The surface this binder covered was a largely hydrophobic helix on the target, a glycine-containing loop leading into it, and a neighboring loop carrying an exposed methionine. The target was a PTS EIIB type-2 domain-containing protein from Bacillota, and the binder was an 86-residue minibinder.

Target sequence: MAKLDGKKILACCANGAGSSLMMELAIQKVTKRHNIKPAELTHCPISEGQSAAKNYDVVFCSKAFAANFENLGGNTVVIPLKNVMSDKEIEEGLQAAGLLD

Starting binder: GNFIKLVIDERVEIKDKKVSLRMDVYLSIEKDRYYLYEIDKDGNPDPMIGDEDDEDSGLSKEEAIEIFKSFGKNFDKPIEIIKRNN

In silico complex, binder last:
């Protein structure tokens, strides 16, 4: 059973426009590949993401904005990405965080 | 500096909904580092991948090539490359 089943996932980039949606698409590719059924997969801009992140179990963001999620508190796992469209990098980040079977 | 414009105009499926993804992405090259920008509603470039104010956040050429390959894997249309002169 995957640790991400029933979990809430947030994809966050600078403006939350096309780039966050592209990140959400890549995350969906990985969750489908691993037969993971998250309770929520949502995207938002960085300005909303800092306050919203505490309500999520996992936050993916561009590495350029990883510092915005320092000192978040709680149990949220933050996974910074260099290439937000890379399902490989997303998969590697989840593996490194112990979130894959 | 010079920008290479990438046009994305795709329909994608997220959570069983078809969504239109329309955006212009600008590739900036500075000191052999590669940066991607998305144009905001005011017409200003906004960092997407990397930030020229943090030179360590830029991509190598090989990393930039992988991003273009990622676009090709995720989209059905060829990504347009339009070279800018300014």

Nothing was measured at the bench: the structures and all effects on binding were computed predictions. Each variant was built on the best design so far, called the incumbent.

## Variant 1: positions 74 and 75

The first changes were N to P at position 74 and F to Y at position 75, in the binder's second helix. Neither original residue touched the target consistently. The predicted effect on binding: neutral, so the starting design stayed.

The replacements found no lasting contacts either. Binder E63 lost its salt bridge to target K82, and binder I67 left target N83, suggesting that these contacts were dispensable.

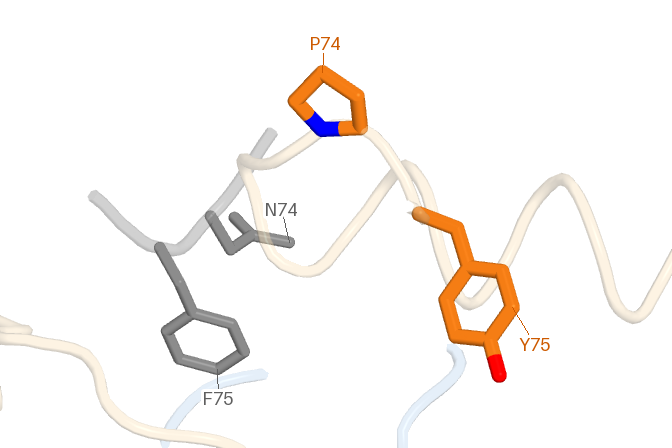
N to P at position 74 and F to Y at position 75, with old side chains gray and new ones orange; target residues, blue in the close-ups, are too distant to appear here. The close-ups each come from a single predicted structure, whose polar contacts are dashed; the text counts only contacts that most of the models share.

## Variant 2: positions 21 and 40

Next came L to I at position 21, in the second strand, and D to Q at position 40, in the third. The leucine had rested against target L21 and M22, while the aspartate grazed target N15. If tested, this variant would be expected to finish level with the incumbent, and it was not kept.

Binder I21 kept the same partners, as might be expected of a similarly sized hydrophobic residue, and Q40 settled against target N15. Further contacts, including a backbone hydrogen bond between binder M48 and target V84, brought no clear gain.

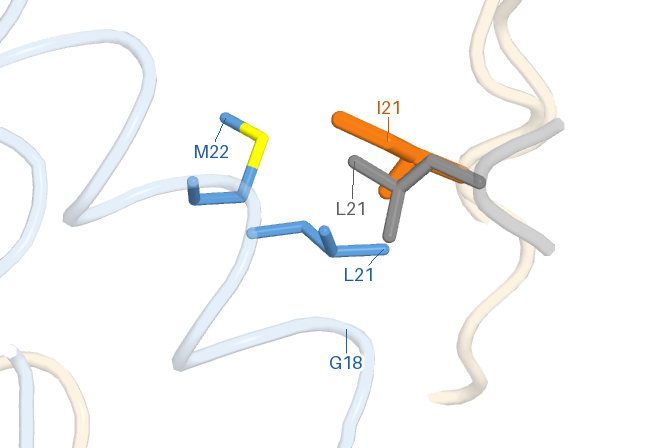
L to I at position 21, beside target G18, L21 and M22.

## Variant 3: positions 50 and 71

This variant paired G to L at position 50, a loop site without a regular partner, with F to R at position 71, where the first helix met target M22 and M85. The computed verdict on binding was unfavorable.

No reliable bound arrangement emerged. A charged arginine probably suited the methionines less well than an aromatic ring, although losing the flexible glycine could also have hurt.

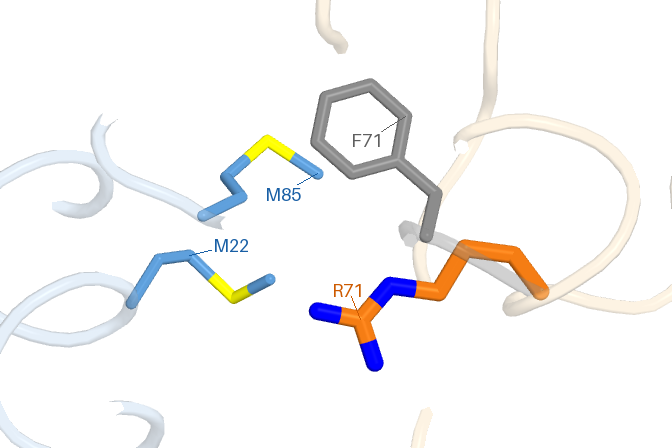
F to R at position 71, with target M22 and M85.

## Variant 4: positions 15 and 21

The changes were K to F at position 15 and L to W at position 21. The loop lysine had formed a salt bridge with target E24 and hydrogen bonds with target Q28 and L41; the leucine lay against target L21 and M22. The thing to know about this pair is that it was predicted to weaken the interaction greatly.

The binder could not be placed with confidence. Phenylalanine cannot form a salt bridge, and tryptophan may have been too bulky against the target helix.

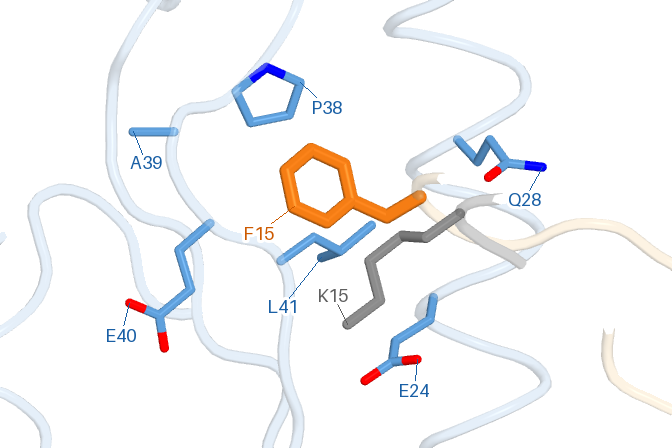
K to F at position 15, near target E24, Q28 and L41.

## Variant 5: positions 2 and 59

Here N to K at position 2, in the first strand and off the interface, accompanied L to V at position 59, in a loop touching target K82. The predicted effect: strongly favorable for binding. Both changes entered the incumbent.

Binder K2 made no lasting contact, and V59 only brushed target N83. Elsewhere, binder E38 closed onto target G18, and binder M48 gained packing and a backbone hydrogen bond with target V84, while the E63 salt bridge disappeared. The smaller valine may have let the binder settle better, but that hydrogen bond had also appeared in neutral variant 2, so the explanation is incomplete.

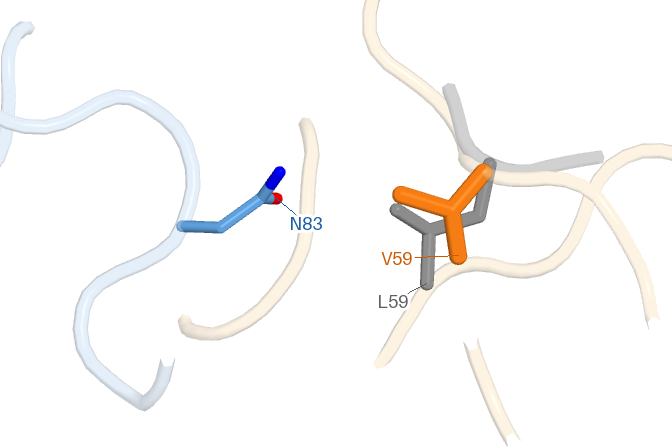
L to V at position 59, beside target N83.

## Variant 6: positions 13 and 21

E to V at position 13 came with L to S at position 21. The first-strand glutamate had hydrogen bonded through its backbone to target Q28, and the leucine covered target G18, L21 and M22. In a test, this variant would be expected to fall far behind the incumbent.

Its position on the target was uncertain. A small, polar serine plausibly left the hydrophobic helix poorly covered, though the valine's contribution could not be separated.

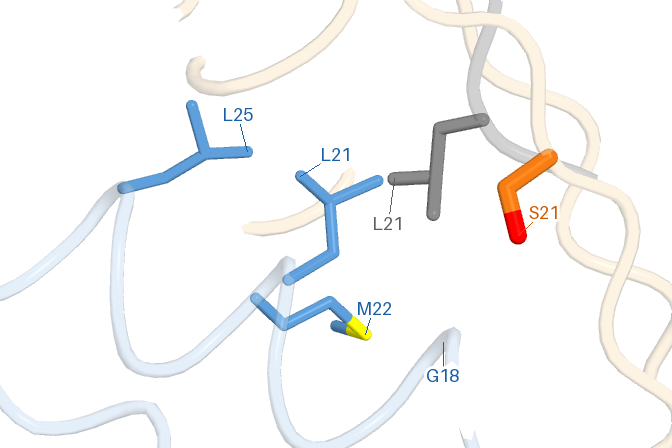
L to S at position 21, facing target G18, L21, M22 and L25.

## Variant 7: positions 14 and 18

The changes were I to Y at position 14, where the first strand lay on target L21, E24 and L25, and K to Q at position 18, a second-strand site with no regular contact. Evaluated for binding, the pair drew a strongly unfavorable prediction.

Binder Y14 kept those neighbors and added a hydrogen bond to target E24, while Q18 stayed unengaged. However, binder K15 lost its salt bridge to E24, and both it and binder E13 lost their bonds to target Q28. Those losses may have outweighed the gain.

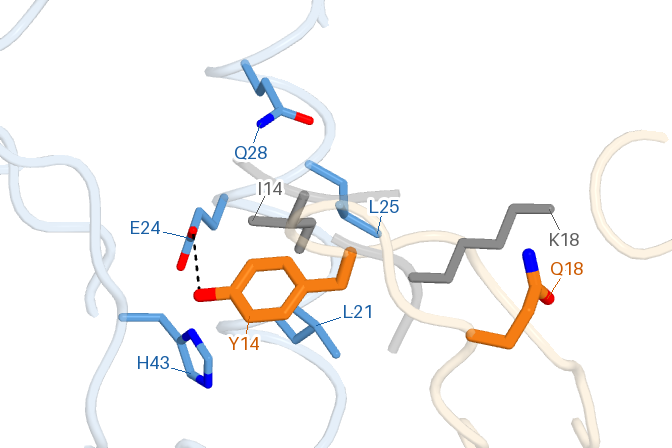
I to Y at position 14 and K to Q at position 18, with target L21, E24, L25, Q28 and H43.

## Variant 8: positions 21 and 38

L to M at position 21, facing target G18, L21 and M22, was combined with E to K at position 38. This third-strand glutamate had hydrogen bonded to the backbone of target G18 and S19 and to the S19 side chain. The main point is that predicted binding became much weaker.

No dependable pose was found. The start of a helix exposes backbone NH groups that welcome a negative charge, so lysine was probably a poor match there. The methionine may also have contributed.

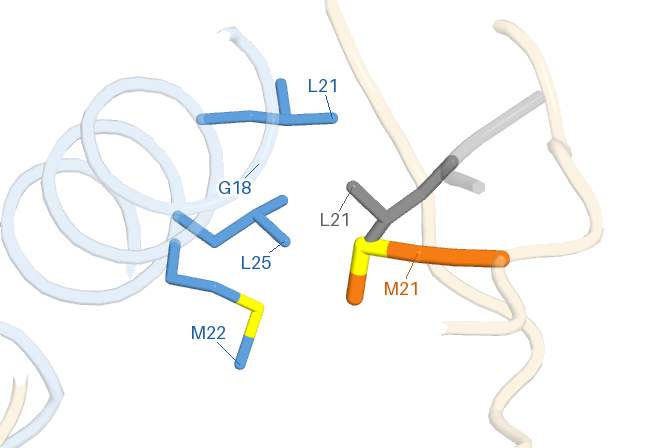
L to M at position 21, against target G18, L21, M22 and L25.

## Variant 9: positions 12, 14 and 28

This variant carried V to I at position 12, I to Y at position 14 and S to V at position 28. In the first strand, the valine had touched target L25 and the isoleucine target L21, E24 and L25; the second-strand serine had no steady partner. The modelled effect: strongly unfavorable for binding.

Binder I12 and Y14 preserved that packing, Y14 bonded to target E24, and binder V28 stayed clear. But binder L21 slipped off target G18 and L21, and binder E38 lost its bond to G18, suggesting a poorer seat on the helix.

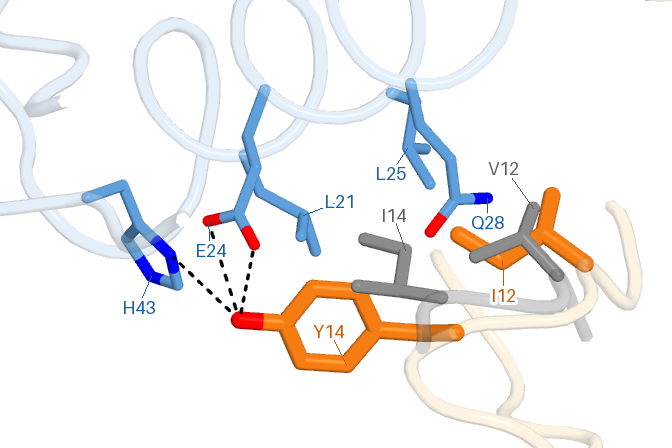
V to I at position 12 and I to Y at position 14, with target L21, E24, L25, Q28 and H43.

## Variant 10: positions 14, 18 and 68

I to Y at position 14 and K to Q at position 18 returned, joined by F to L at position 68 in the first helix. The isoleucine had touched target L21, E24 and L25, the lysine nothing consistently, and the phenylalanine target M85. If tested, the trio would be expected to match the incumbent, which stayed.

Binder Y14 again bonded to target E24. Binder L68 only skimmed M85, but binder F75 reached it, and binder I67 met target S86. Only the leucine distinguished this from variant 7, so it apparently offset that penalty, perhaps by letting the helices repack.

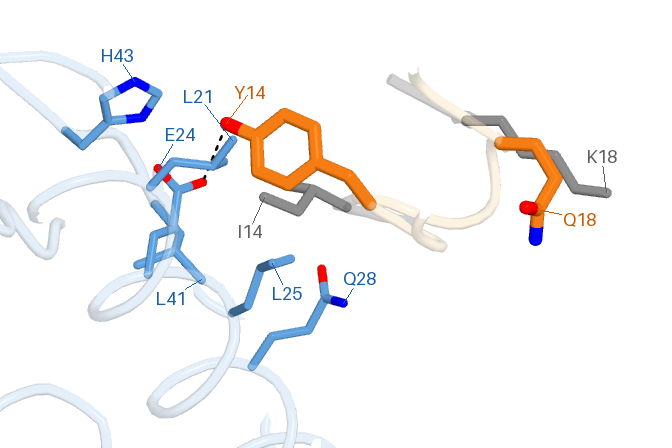
I to Y at position 14 and K to Q at position 18, near target L21, E24, L25, Q28, L41 and H43.

## Variant 11: positions 16 and 49

D to N at position 16, a loop site without steady contacts, accompanied I to R at position 49, where the fourth strand rested on target N83 and M85. The computed call on binding was strongly unfavorable.

Binder N16 remained unengaged, and R49 merely grazed target K82. Binder L21 also lost target G18, and binder D46 lost target A14. Removing hydrophobic cover from M85 was a likely cause.

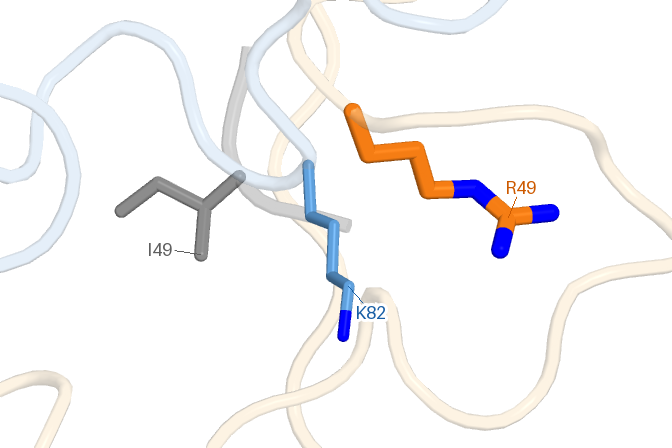
I to R at position 49, beside target K82.

## Variant 12: positions 36, 38 and 40

The third strand received L to M at position 36, E to F at position 38 and D to P at position 40. The originals had, respectively, brushed target M85, hydrogen bonded to target G18 and S19, and leaned on target N15. What matters about this set is that it was predicted to weaken binding severely.

The bound arrangement was unresolved. Phenylalanine cannot replace glutamate's hydrogen bonds, and proline tends to disrupt strands, so either could have been responsible.

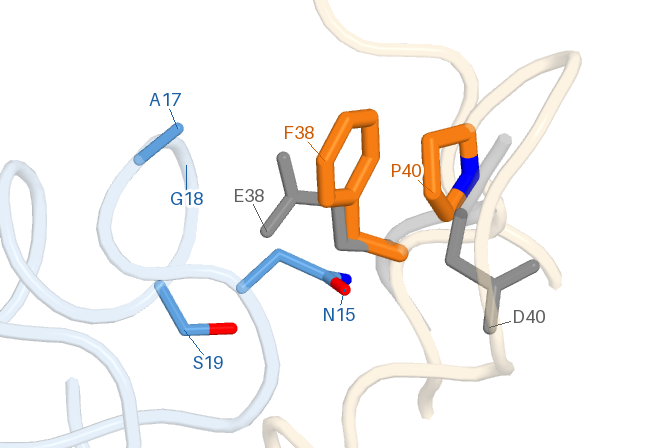
E to F at position 38 and D to P at position 40, with target N15, A17, G18 and S19.

## Variant 13: positions 12, 14 and 74

V to I at position 12 and I to Y at position 14 now came with N to A at position 74. The old strand residues had together covered target L21, E24 and L25, while the second-helix asparagine had no regular partner. The predicted effect: favorable for binding. All three changes were carried forward.

Binder Y14 packed against target L21, E24 and H43, hydrogen bonding to E24 and H43, while I12 touched the helix lightly. Binder D46 gained a bond to the backbone of target N15, and binder F75 reached target M85, although the bonds to target Q28 were lost. Binder A74 made no steady contact, but alanine may have stabilized its helix. The contrast with variant 9 suggests that the strand changes depended on their company.

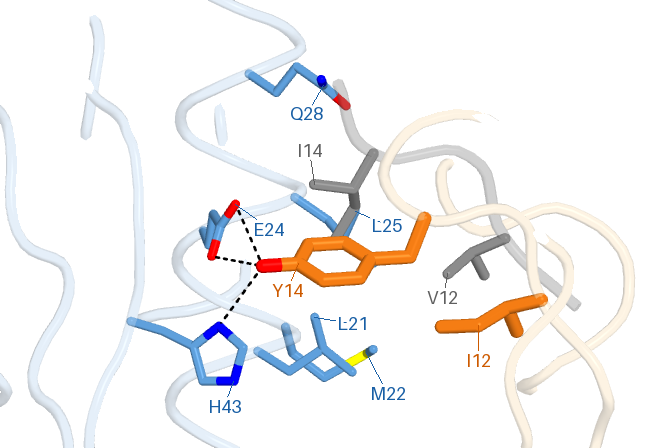
V to I at position 12 and I to Y at position 14, among target L21, M22, E24, L25, Q28 and H43.

## Variant 14: positions 14 and 38

Y to L at position 14 was paired with E to T at position 38. The tyrosine had engaged target L21, E24 and H43, and the glutamate target G16, G18 and S19. Put to a test, this variant would be expected to trail the incumbent by a wide margin.

There was no trustworthy pose to inspect. Leucine lacks tyrosine's hydroxyl, and the short, uncharged threonine probably could not cap the target helix as glutamate had.

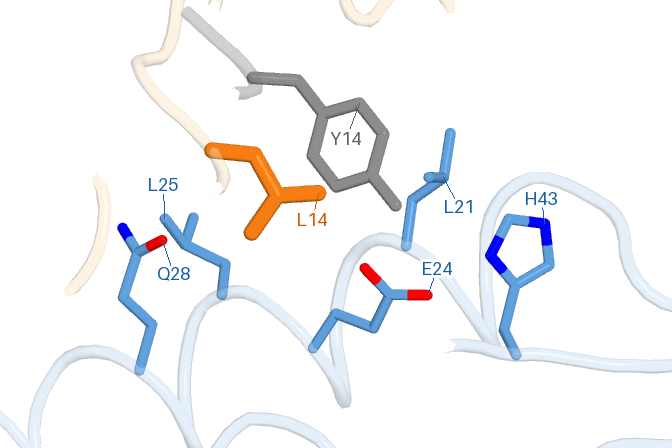
Y to L at position 14, with target L21, E24, L25, Q28 and H43.

## Variant 15: positions 23, 47 and 67

The changes were M to F at position 23 in the second strand, P to D at position 47 in the fourth, and I to F at position 67 in the first helix. The originals had touched target G18, A64 and M85, respectively. The binding prediction came back strongly unfavorable.

With no reliable placement, the cause remained open. The rings may have crowded the interface, or the added charge may have repelled nearby binder acids.

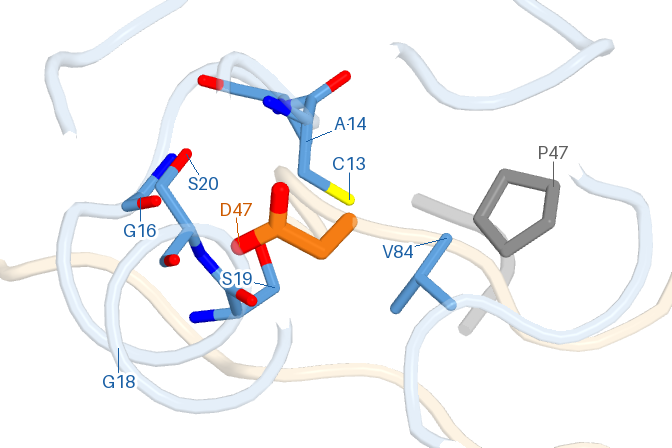
P to D at position 47, overlaid on the earlier pose near target C13, A14, G16, G18, S19, S20 and V84.

## Variant 16: positions 71 and 75

F to V at position 71 came with F to D at position 75. Both helical phenylalanines had covered target M22 and M85, and the first also reached target L25. The takeaway was a much weaker predicted interaction.

Binder V71 retained only M85, D75 had no steady partner, and binder F68 lost M85 as well. Trading large rings for a small residue and a charged one probably dismantled the hydrophobic cluster around the methionines.

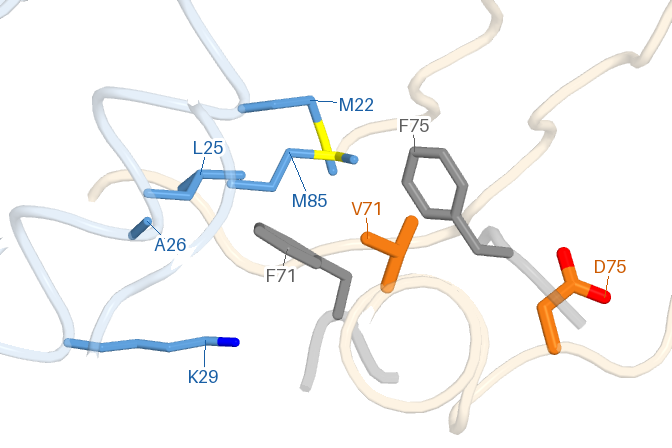
F to V at position 71 and F to D at position 75, with target M22, L25, A26, K29 and M85.

## Variant 17: positions 46 and 50

D to E at position 46 accompanied G to M at position 50. The fourth-strand aspartate had touched target A14 and F65 and bonded to the backbone of target N15; the loop glycine's backbone bonded to target K82 and N83. The predicted effect: strongly unfavorable for binding.

The complex could not be modelled confidently. Glutamate may have been too long, or the loop may have needed glycine's flexibility, which would also fit variant 3.

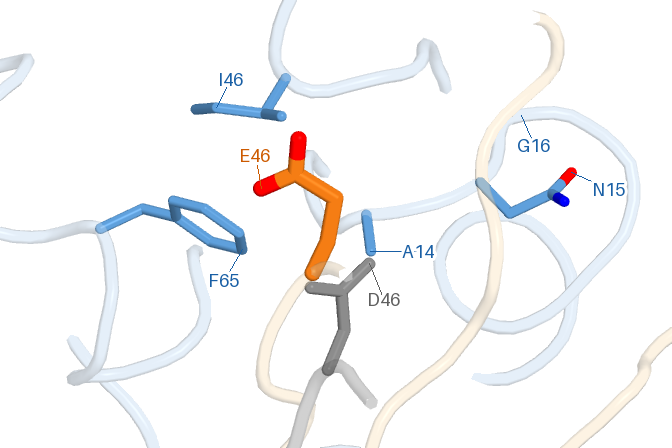
D to E at position 46, near target A14, N15, G16, I46 and F65.

## What the predictions favor

The best design was variant 13, with a confidently modelled interface and far better predicted binding than the start. It carried N to K at position 2, V to I at position 12, I to Y at position 14, L to V at position 59 and N to A at position 74.

Final binder: GKFIKLVIDERIEYKDKKVSLRMDVYLSIEKDRYYLYEIDKDGNPDPMIGDEDDEDSGVSKEEAIEIFKSFGKAFDKPIEIIKRNN

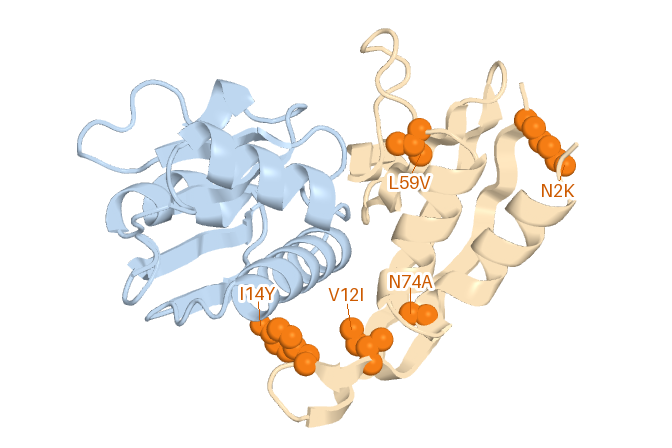
The final complex, with the target pale blue, the binder pale orange and side chains that differ from the start as orange spheres.

Because changes always came in groups, preferences at single positions are inferences. The predictions favor a glutamate at binder position 38 to cap the target helix at G18 and S19, with binder D46 and a polar residue at 40 beside target N15. Around target M22 and M85 they favor hydrophobic cover: leucine or isoleucine at binder position 21, along with M48, I49, I67 and aromatic rings at 71 and 75. The backbones of binder M48 and G50 fasten to the target loop from K82 to V84. Tyrosine at binder position 14 can link target E24 and H43, but its value depended on the accompanying changes.

The predictions argue against removing the acid at 38, replacing the glycine at 50, straying far from leucine's size and shape at 21, or putting charge at 49, 71 or 75, where the target offers its methionines.